A binder at this site on a phage anti-repressor protein has to satisfy two kinds of chemistry. Hydrophobic side chains on its helices and loops favor burial, while the charged groups beside them need water or polar partners. The binder here is an antibody Fv.

Target: MENQLMFNFEGESVRTVVKDNQTYFVGNEVAKILGYSNYRNAINNHAEDEDKLRTQIRYAGQLRNVTLINESGLYSLIFSSKLE

Starting design: VH: DVQLQESGPSLVKPSQTLSLTCSVTGDSISNPQYSWIRKFPGNRLEYMGFVLYNGVTKYNPSLKSRISITRDTSKNQYYLDLNSVTTEDTATYYCANLNGEYWGQGTLVTVSA VL: DIVLTQSPATLSVTPGNSVSLSCRASQSVRKHLHWYQQKSHESPRLLIKYASTLASGIPSRFSGSGSGTDFTLSINSVETEDFGMYFCQQLGSGPVTFGGGTKLEIK

Backbone model:
């Protein structure tokens, strides 16, 4: 698995992973920070398949299945957000 | 409604830092996420970057280390700094909310010796 | 960067006639494409969001269509206040980019 890196913004963190020289973000963490109520649906509805990568990362010592999104997927979630 | 207004100098000398302020006012500001966009002579638009409600910024790679977007949320003010300007940075500068529904009136900044 | 190519560069039309403006993306942006109008000495005005959704307060004579790489802005029965510049903007892939614009002018 790729190494995890933390992406920080003002007291909040989103895990990042570098794979094949491309930076990925943990999609659920991005969706949570952007205020989406259903993280899975947000990612499925707004990120293209080629912007996504299903993998495992370590949470509290346990491997968890996650969906990673690349920078293009991040932009799709950001600009689809309706935090009114 | 939400209103945005850009302010700052209209003339900047080459190699200096261009600094602008976007002041945001209105009845209720529930989604404080803003962008800076500029329009060059000849009607070319360039998206410079944005700041999210939690302070995360993203910048156009073409501007890399020259751009900084900061904020003072207690004043609802959002700041653009563009370092080491050249005449190529002469443009009308706008701030807008992230979704593009509200734009400031724009401010022309001329970079000239 | 995703390049948006708008055509034609200039479109001359007699008021009352209908027109279509084209925006072509260098790669798919799905439906993450907005259309803006900008009149001389004014700020851009959002017309269409997400390829086909009419923005608040925009007359129904404006409509948008397309997805992926080919997008169209249509204006049915052009009115004199519609003359000006029209820009497309993609926001489905970073960095956000704009098209070069189409100038709509009186014939």
């Amino acid at each position: 698995m790729e190494n995890q890196l933390m992406f920080n913004f003002e007291g909040e963190s989103v895990r990042t992973v570098v794979k094949d020289n491309q930076t990925y973000f943990v999609g659920n963490e991005v969706a949570k920070i952007l205020g989406y109520s259903n993280y899975r649906n947000a990612i499925n509805n707004h990120a293209e398949d080629e912007d996504k990568l299903r993998t495992q990362i370590r949470y509290a010592g346990q491997l968890r299945n996650v969906t990673l999104i690349n920078e293009s997927g991040l932009y799709s979630l950001i600009f689809s957000s309706k935090l009114e | 409604d939400v209103q945005l207004q850009e302010s700052g100098p209209s003339l900047v000398k080459p190699s200096q830092t261009l600094s602008l302020t976007c002041s945001v006012t209105g009845d209720s500001i529930s989604n404080p996420q803003y962008s800076w966009i500029r329009k060059f002579p000849g009607n070319r638009l360039e998206y410079m970057g944005f700041v999210l409600y939690n302070g995360v910024t993203k910048y156009n790679p073409s501007l890399k280390s020259r751009i900084s977007i900061t904020r003072d949320t207690s004043k609802n003010q959002y700041y653009l700094d563009l370092n080491s300007v050249t005449t190529e940075d002469t443009a009308t500068y706008y701030c807008a909310n992230l979704n593009g529904e509200y734009w400031g009136q724009g401010t022309l900044v001329t970079v000239s010796a | 960067d995703i390049v948006l190519t708008q055509s034609p560069a200039t479109l001359s039309v007699t008021p009352g006639n209908s027109v279509s403006l084209s925006c072509r993306a260098s790669q798919s942006v799905r439906k993450h494409l907005h259309w803006y109008q900008q009149k001389s000495h004014e700020s851009p005005r959002l017309l269409i969001k997400y390829a086909s959704t009419l923005a608040s307060g925009i007359p129904s004579r404006f409509s948008g269509s397309g997805s992926g790489t080919d997008f169209t802005l249509s204006i049915n029965s052009v009115e004199t206040e519609d003359f000006g510049m029209y820009f497309c903007q993609q926001l489905g892939s970073g960095p956000v980019t704009f098209g070069g614009g189409t100038k709509l002018e009186i014939k």

Numbering is sequential along each chain, not by an antibody convention. Binder residues are marked heavy or light, and unmarked residues belong to the target. All structures and binding outcomes are computed, with none measured in the lab.

In the starting model, heavy CDR-H2 lies against F7, F9, I33, Y75, I78 and F79. Heavy L98, light L91 and light V96 also touch F79, and light R30 pairs with E48.

## Design 1: light 50

With light Y50→Q, predicted affinity stays about level with the starting design. The CDR-L2 tyrosine hydrogen-bonds to the F79 backbone, whereas glutamine finds no steady partner. The bond appears dispensable, although a new one from the light G92 backbone to S72 may compensate. Tyrosine stays.

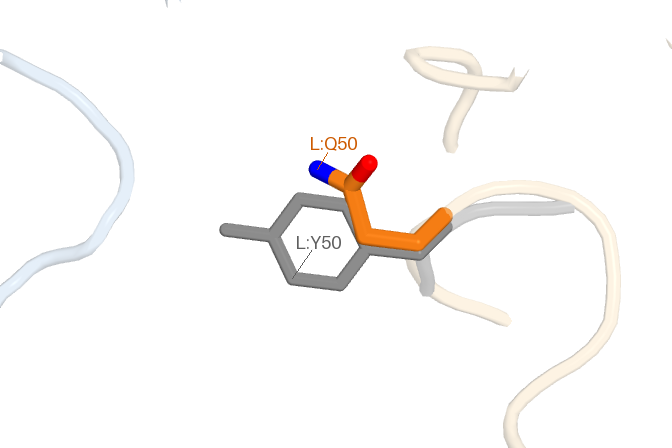
Light Y50→Q with the old binder laid onto the new pose, old side chain gray and new orange; target residues are blue in close-ups, but none is near enough here. Each close-up shows one of several predicted models, with close polar atoms joined by dashes; the description keeps to bonds found in a majority of the models.

## Design 2: heavy 50 and 53

For heavy F50→Y and Y53→I, both in CDR-H2, the modelled interface is about as good as before. Heavy Y50 gains a hydrogen bond to E71 and, as the pose shifts, trades I78 and F79 for L74. Heavy I53 still touches I33 but loses the bond to its backbone and the contact with L83. Gains and losses seem to cancel, and neither change is kept.

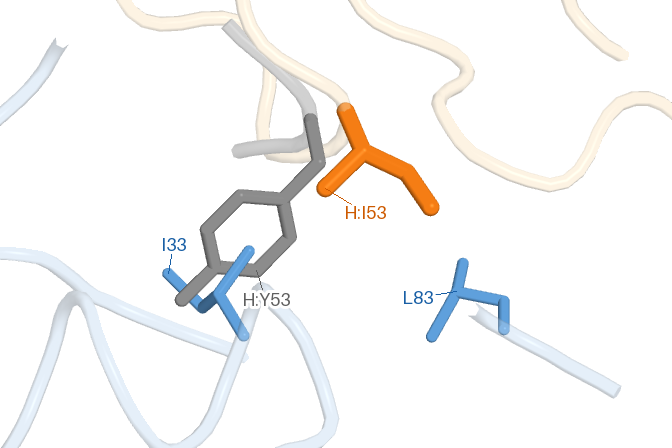
Heavy Y53→I with I33 and L83, the old binder laid onto the new pose.

## Design 3: light 96

Predicted affinity after light V96→Y falls below that of the starting design. This CDR-L3 valine sits against Y75 and F79, and the variant has no reliable pose. A tyrosine may be too bulky beside those two rings, so valine remains.

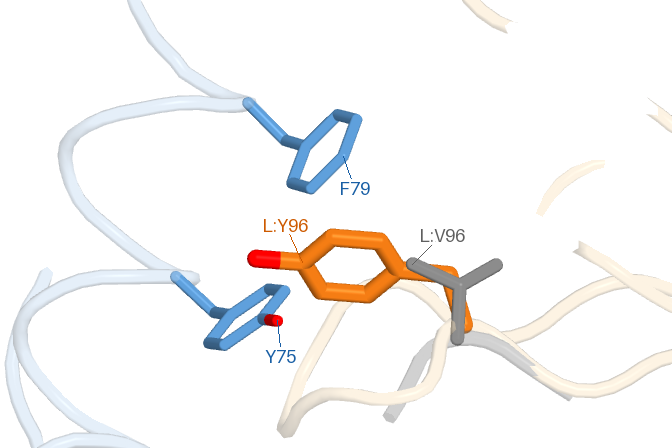
Light V96→Y with Y75 and F79, the variant laid onto the earlier pose.

## Design 4: heavy 31

With heavy N31→F, affinity is expected to stay put. The CDR-H1 asparagine touches L83 and hydrogen-bonds to its backbone; phenylalanine instead lies against K82 and L83. The salt bridge from heavy K58 to E71 also disappears. The ring brings no net gain and is dropped.

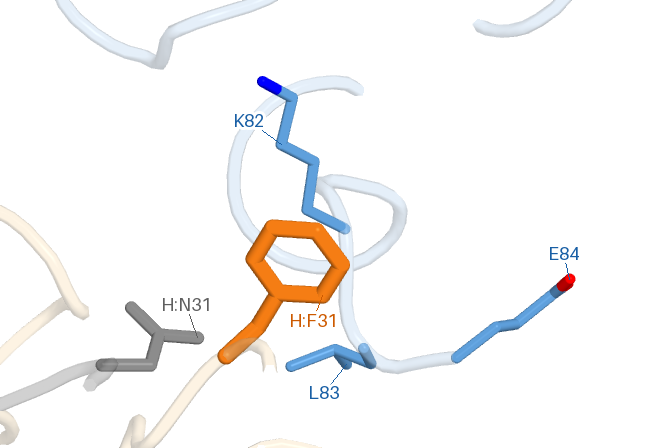
Heavy N31→F with K82, L83 and E84.

## Design 5: heavy 98

For heavy L98→H, the modelled interface is worse than the starting one. The CDR-H3 leucine rests on F79, and with histidine no dependable pose emerges. A rigid, polar ring probably suits this hydrophobic contact poorly. Leucine stays.

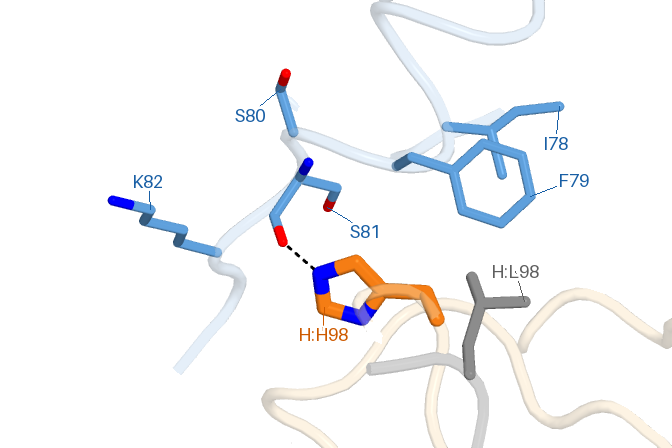
Heavy L98→H with the target stretch from I78 to K82.

## Design 6: heavy 54 and light 92

Predicted affinity after heavy N54→T and light G92→F rises above that of the starting design. The pose shifts, and heavy 54 leaves F9 to graze I33, L34 and G35. Light F92 presses against S72, which glycine scarcely reached.

Heavy Y53 now bonds to the backbone of G35 rather than I33, and light H32 bonds to E48. The benefit may come from this reseating, and neither change can take the credit alone. The pair becomes the best design so far.

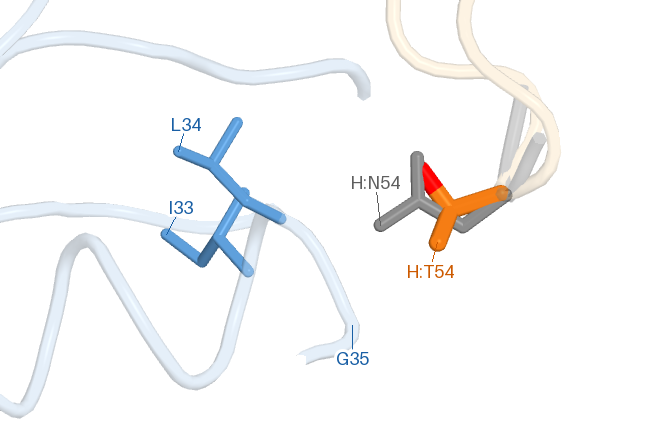
Heavy N54→T with I33, L34 and G35, the old binder laid onto the new pose.

## Design 7: light 91

With light L91→I, predicted affinity increases again. Both isomers contact F79 from CDR-L3, so the contacts do not explain the gain. Isoleucine branches closer to the backbone and may fit the ring better. It is carried forward.

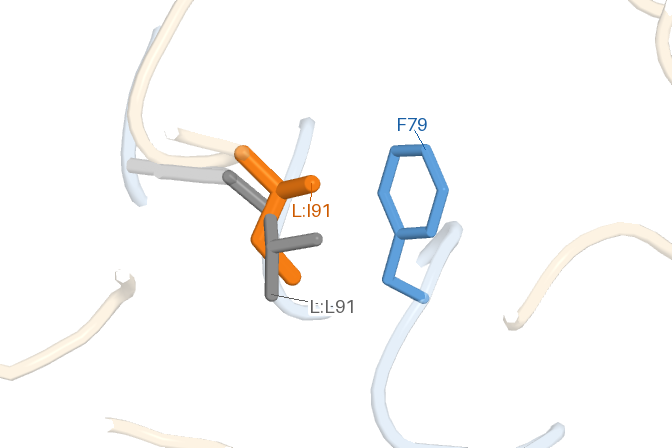
Light L91→I with F79.

## Design 8: light 30

For light R30→K, the modelled interface is worse than in the best design so far. The CDR-L1 arginine now forms salt bridges with E48, E50 and D51 and a hydrogen bond to S72. Lysine keeps the bridges but loses the hydrogen bond, and light H32 releases E48. Charge alone seems insufficient: arginine's broad guanidinium group can serve more partners at once. Arginine stays.

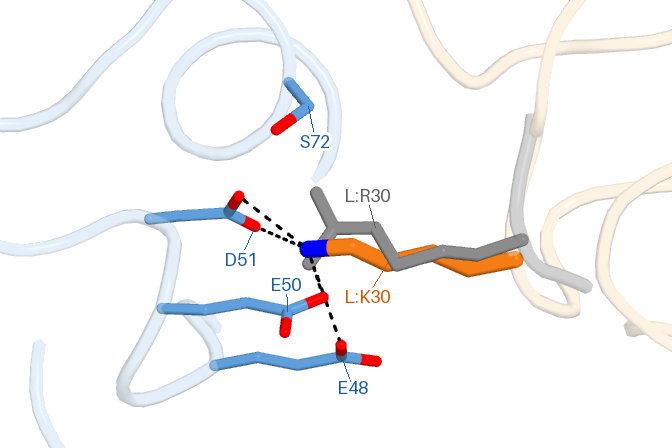
Light R30→K with E48, E50, D51 and S72.

## Design 9: heavy 54, light 91 and 94

Predicted affinity after heavy T54→N, light I91→F and light G94→D drops far below that of the best design so far, with no reliable pose. Aspartate puts a negative charge where the glycine backbone bonds to acidic E71, and phenylalanine may crowd F79. The effects cannot be separated from the return to asparagine, and all three changes are discarded.

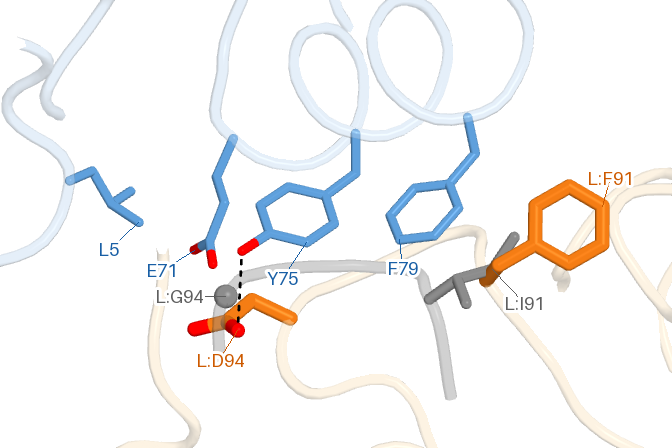
Light G94→D and I91→F with L5, E71, Y75 and F79.

## Design 10: heavy 33 and 101, light 94

With heavy Q33→L, heavy E101→D and light G94→F, affinity is expected to fall sharply. Beforehand, heavy Q33 has no steady contact and heavy E101 only brushes E84; afterward, the complex cannot be placed with confidence. Replacing light G94 may distort the loop that bonds to E71, though the heavy changes could also be responsible. None is kept.

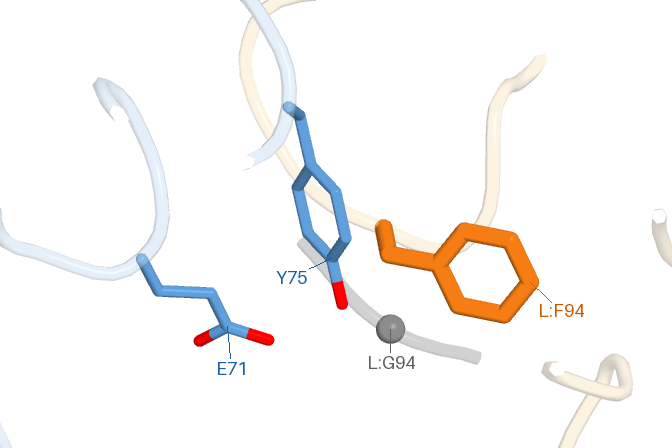
Light G94→F with E71 and Y75.

## Design 11: heavy 31

For heavy N31→D, the modelled interface improves on the best design so far. Asparagine lies against K82 in this pose, while aspartate only skims S81 and K82. The contacts do not account for the gain, although longer-range attraction to the lysine is plausible. Aspartate is adopted.

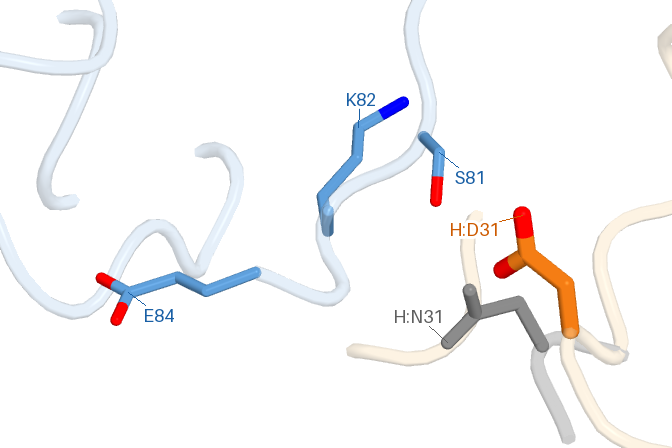
Heavy N31→D with S81, K82 and E84.

## Design 12: heavy 54 and light 92

Predicted affinity after heavy T54→W and light F92→E stands far below that of the best design so far. Tryptophan reaches F9, I33 and L34, and glutamate hydrogen-bonds to S72. Yet the pose shifts, and heavy Y53 loses G35 and K82. Tryptophan's bulk may displace its neighbor, or glutamate may be repelled by the acidic surface. New local contacts need not make a better interface, and the pair is dropped.

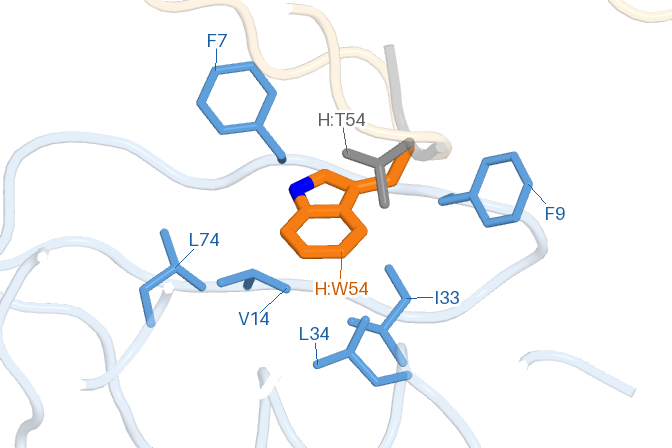
Heavy T54→W with F7, F9, V14, I33, L34 and L74, the old binder laid onto the new pose.

## Design 13: heavy 30, light 30 and 92

With heavy S30→Q, light R30→T and light F92→G, predicted affinity decreases steeply, and no trustworthy pose remains. Heavy S30 hardly touches L83, so the light changes are likelier causes. Threonine cannot form salt bridges with E48, E50 and D51, and glycine removes the ring that lay on S72. All three are set aside.

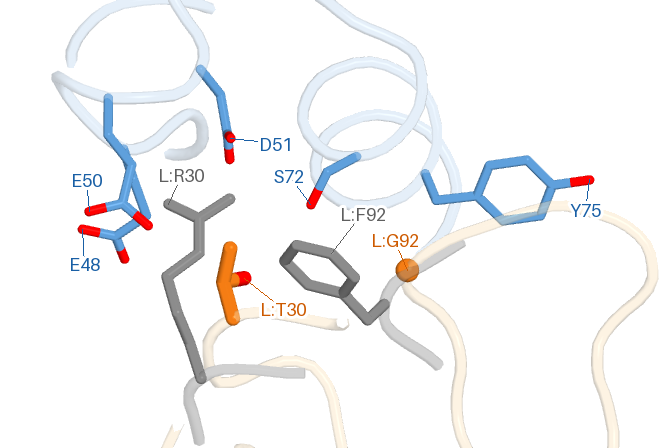
Light R30→T and F92→G with E48, E50, D51, S72 and Y75.

## Design 14: heavy 52 and 54, light 30

For heavy L52→F, heavy T54→R and light R30→Y, the modelled interface is much worse, and the pose is uncertain. Two larger side chains enter CDR-H2 near L34, while tyrosine removes the positive charge facing the acidic cluster. Either crowding or lost salt bridges could explain the result. The best design so far stands.

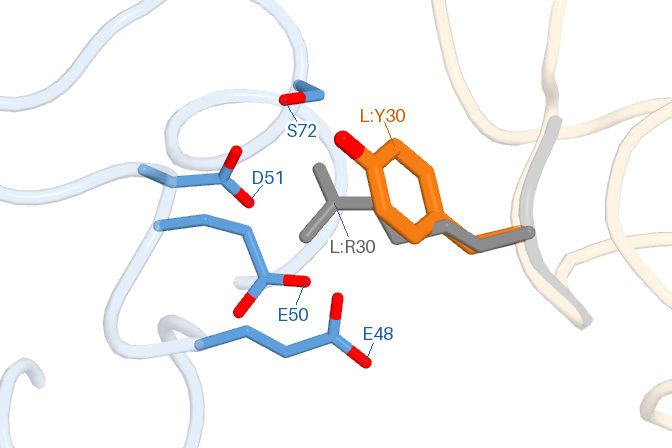
Light R30→Y with E48, E50, D51 and S72, the variant laid onto the earlier pose.

## Design 15: heavy 53 and light 91

Predicted affinity after heavy Y53→F and light I91→F lies far below that of the best design so far. Without its hydroxyl, heavy 53 loses the bond to the G35 backbone and moves from G35 and K82 to L83. Light F91 still touches F79, but light R30 loses its bridge to E48. Both changes may contribute, and neither is retained.

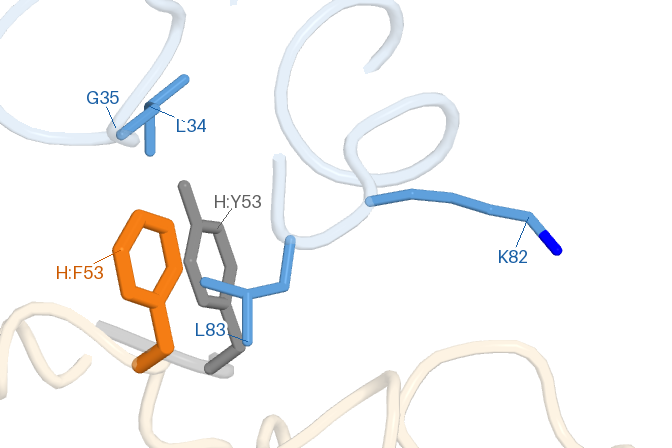
Heavy Y53→F with L34, G35, K82 and L83.

## Design 16: heavy 52 and 99, light 91

With heavy L52→E, heavy N99→M and light I91→Y, affinity is expected to drop greatly, and no credible pose appears. Glutamate puts a charge where leucine lay against L34, while methionine replaces a residue that only grazed F79. Every design with a ring at light 91 has fared badly, which suggests limited room at F79, though that change is never tested alone. These changes are discarded.

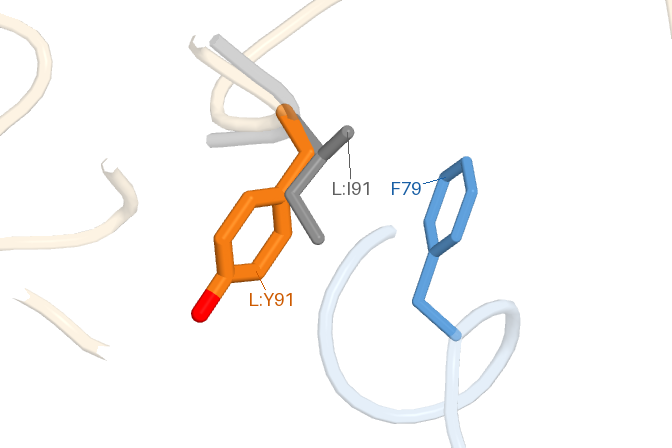
Light I91→Y with F79.

## Design 17: heavy 58, light 92 and 93

For heavy K58→M, light F92→H and light S93→I, the modelled interface is better than in the best design so far. Heavy 58 moves from Y75 to F7, a natural partner for methionine's flexible, nonpolar chain. Light H92 keeps a ring while hydrogen-bonding to S72, and light I93 covers S72 as well as E71.

Elsewhere, heavy P32 meets L83 and heavy Q33 bonds to S81. The individual contributions are unknown, and all three changes are carried forward.

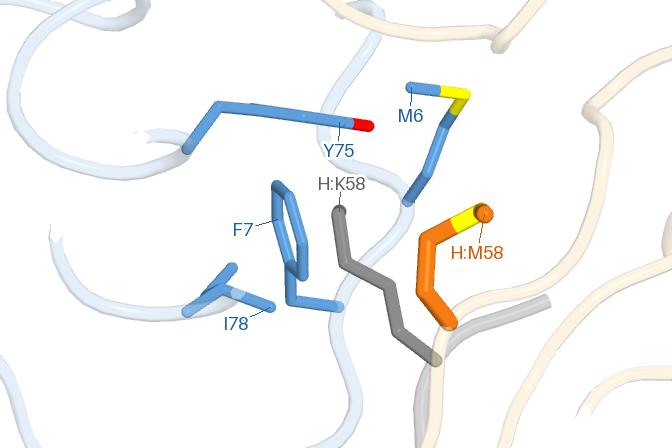
Heavy K58→M with M6, F7, Y75 and I78.

## Design 18: heavy 53, 54 and 98

Predicted affinity after heavy Y53→F, T54→S and L98→V sits below that of the best design so far. Heavy 53 loses its bonds to the G35 and K82 backbones, and the shorter valine barely reaches I78 and F79, which leucine covered. Serine trades L34 for contact and a hydrogen bond with I33, and heavy E101 gains a salt bridge to K82. These gains apparently fail to cover the losses, and the changes are dropped.

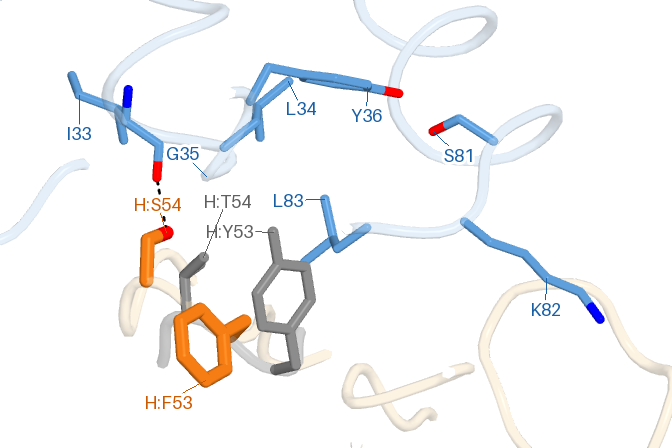
Heavy Y53→F and T54→S with I33 to Y36 and S81 to L83.

## What the target asks of a binder

Design 17 is the best overall, with a confidently modelled interface and predicted binding far better than at the start. It carries heavy N31→D, N54→T and K58→M, and light L91→I, G92→H and S93→I.

Final design: VH: DVQLQESGPSLVKPSQTLSLTCSVTGDSISDPQYSWIRKFPGNRLEYMGFVLYTGVTMYNPSLKSRISITRDTSKNQYYLDLNSVTTEDTATYYCANLNGEYWGQGTLVTVSA VL: DIVLTQSPATLSVTPGNSVSLSCRASQSVRKHLHWYQQKSHESPRLLIKYASTLASGIPSRFSGSGSGTDFTLSINSVETEDFGMYFCQQIHIGPVTFGGGTKLEIK

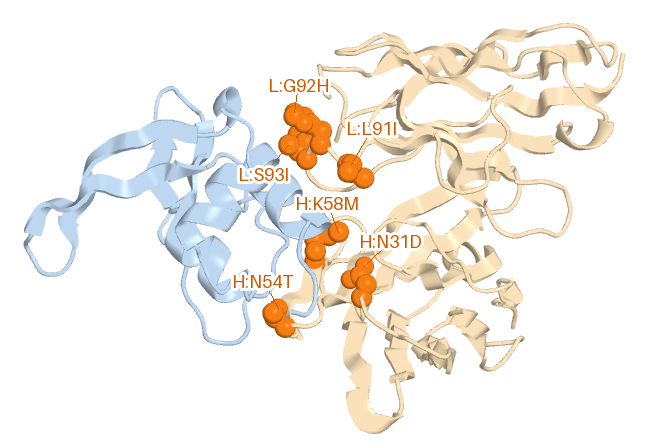
The final complex, target pale blue and binder pale orange, with side chains that differ from the start as orange spheres.

The predictions favor well-fitted hydrophobic side chains over I78 and F79: isoleucine at light 91 and leucine at heavy 98, with heavy F50 and L52 alongside. In the final model, heavy V56 and M58 cover F9 and F7, while heavy T57 and Y59 pair backbone to backbone with N8 and M6.

At the polar margins, the predictions favor arginine at light 30 for E48, E50, D51 and S72, and aspartate at heavy 31 near K82. With less certainty, since the changes came in groups, they support tyrosine at heavy 53 for backbone hydrogen bonds, threonine at heavy 54, and histidine, isoleucine and glycine at light 92 to 94 against E71 and S72.

They disfavor tyrosine at light 96, histidine at heavy 98 and even lysine at light 30. Rings at light 91, bulk at heavy 54 and acids near E71 and S72 also look best avoided, although each was tested only alongside other changes.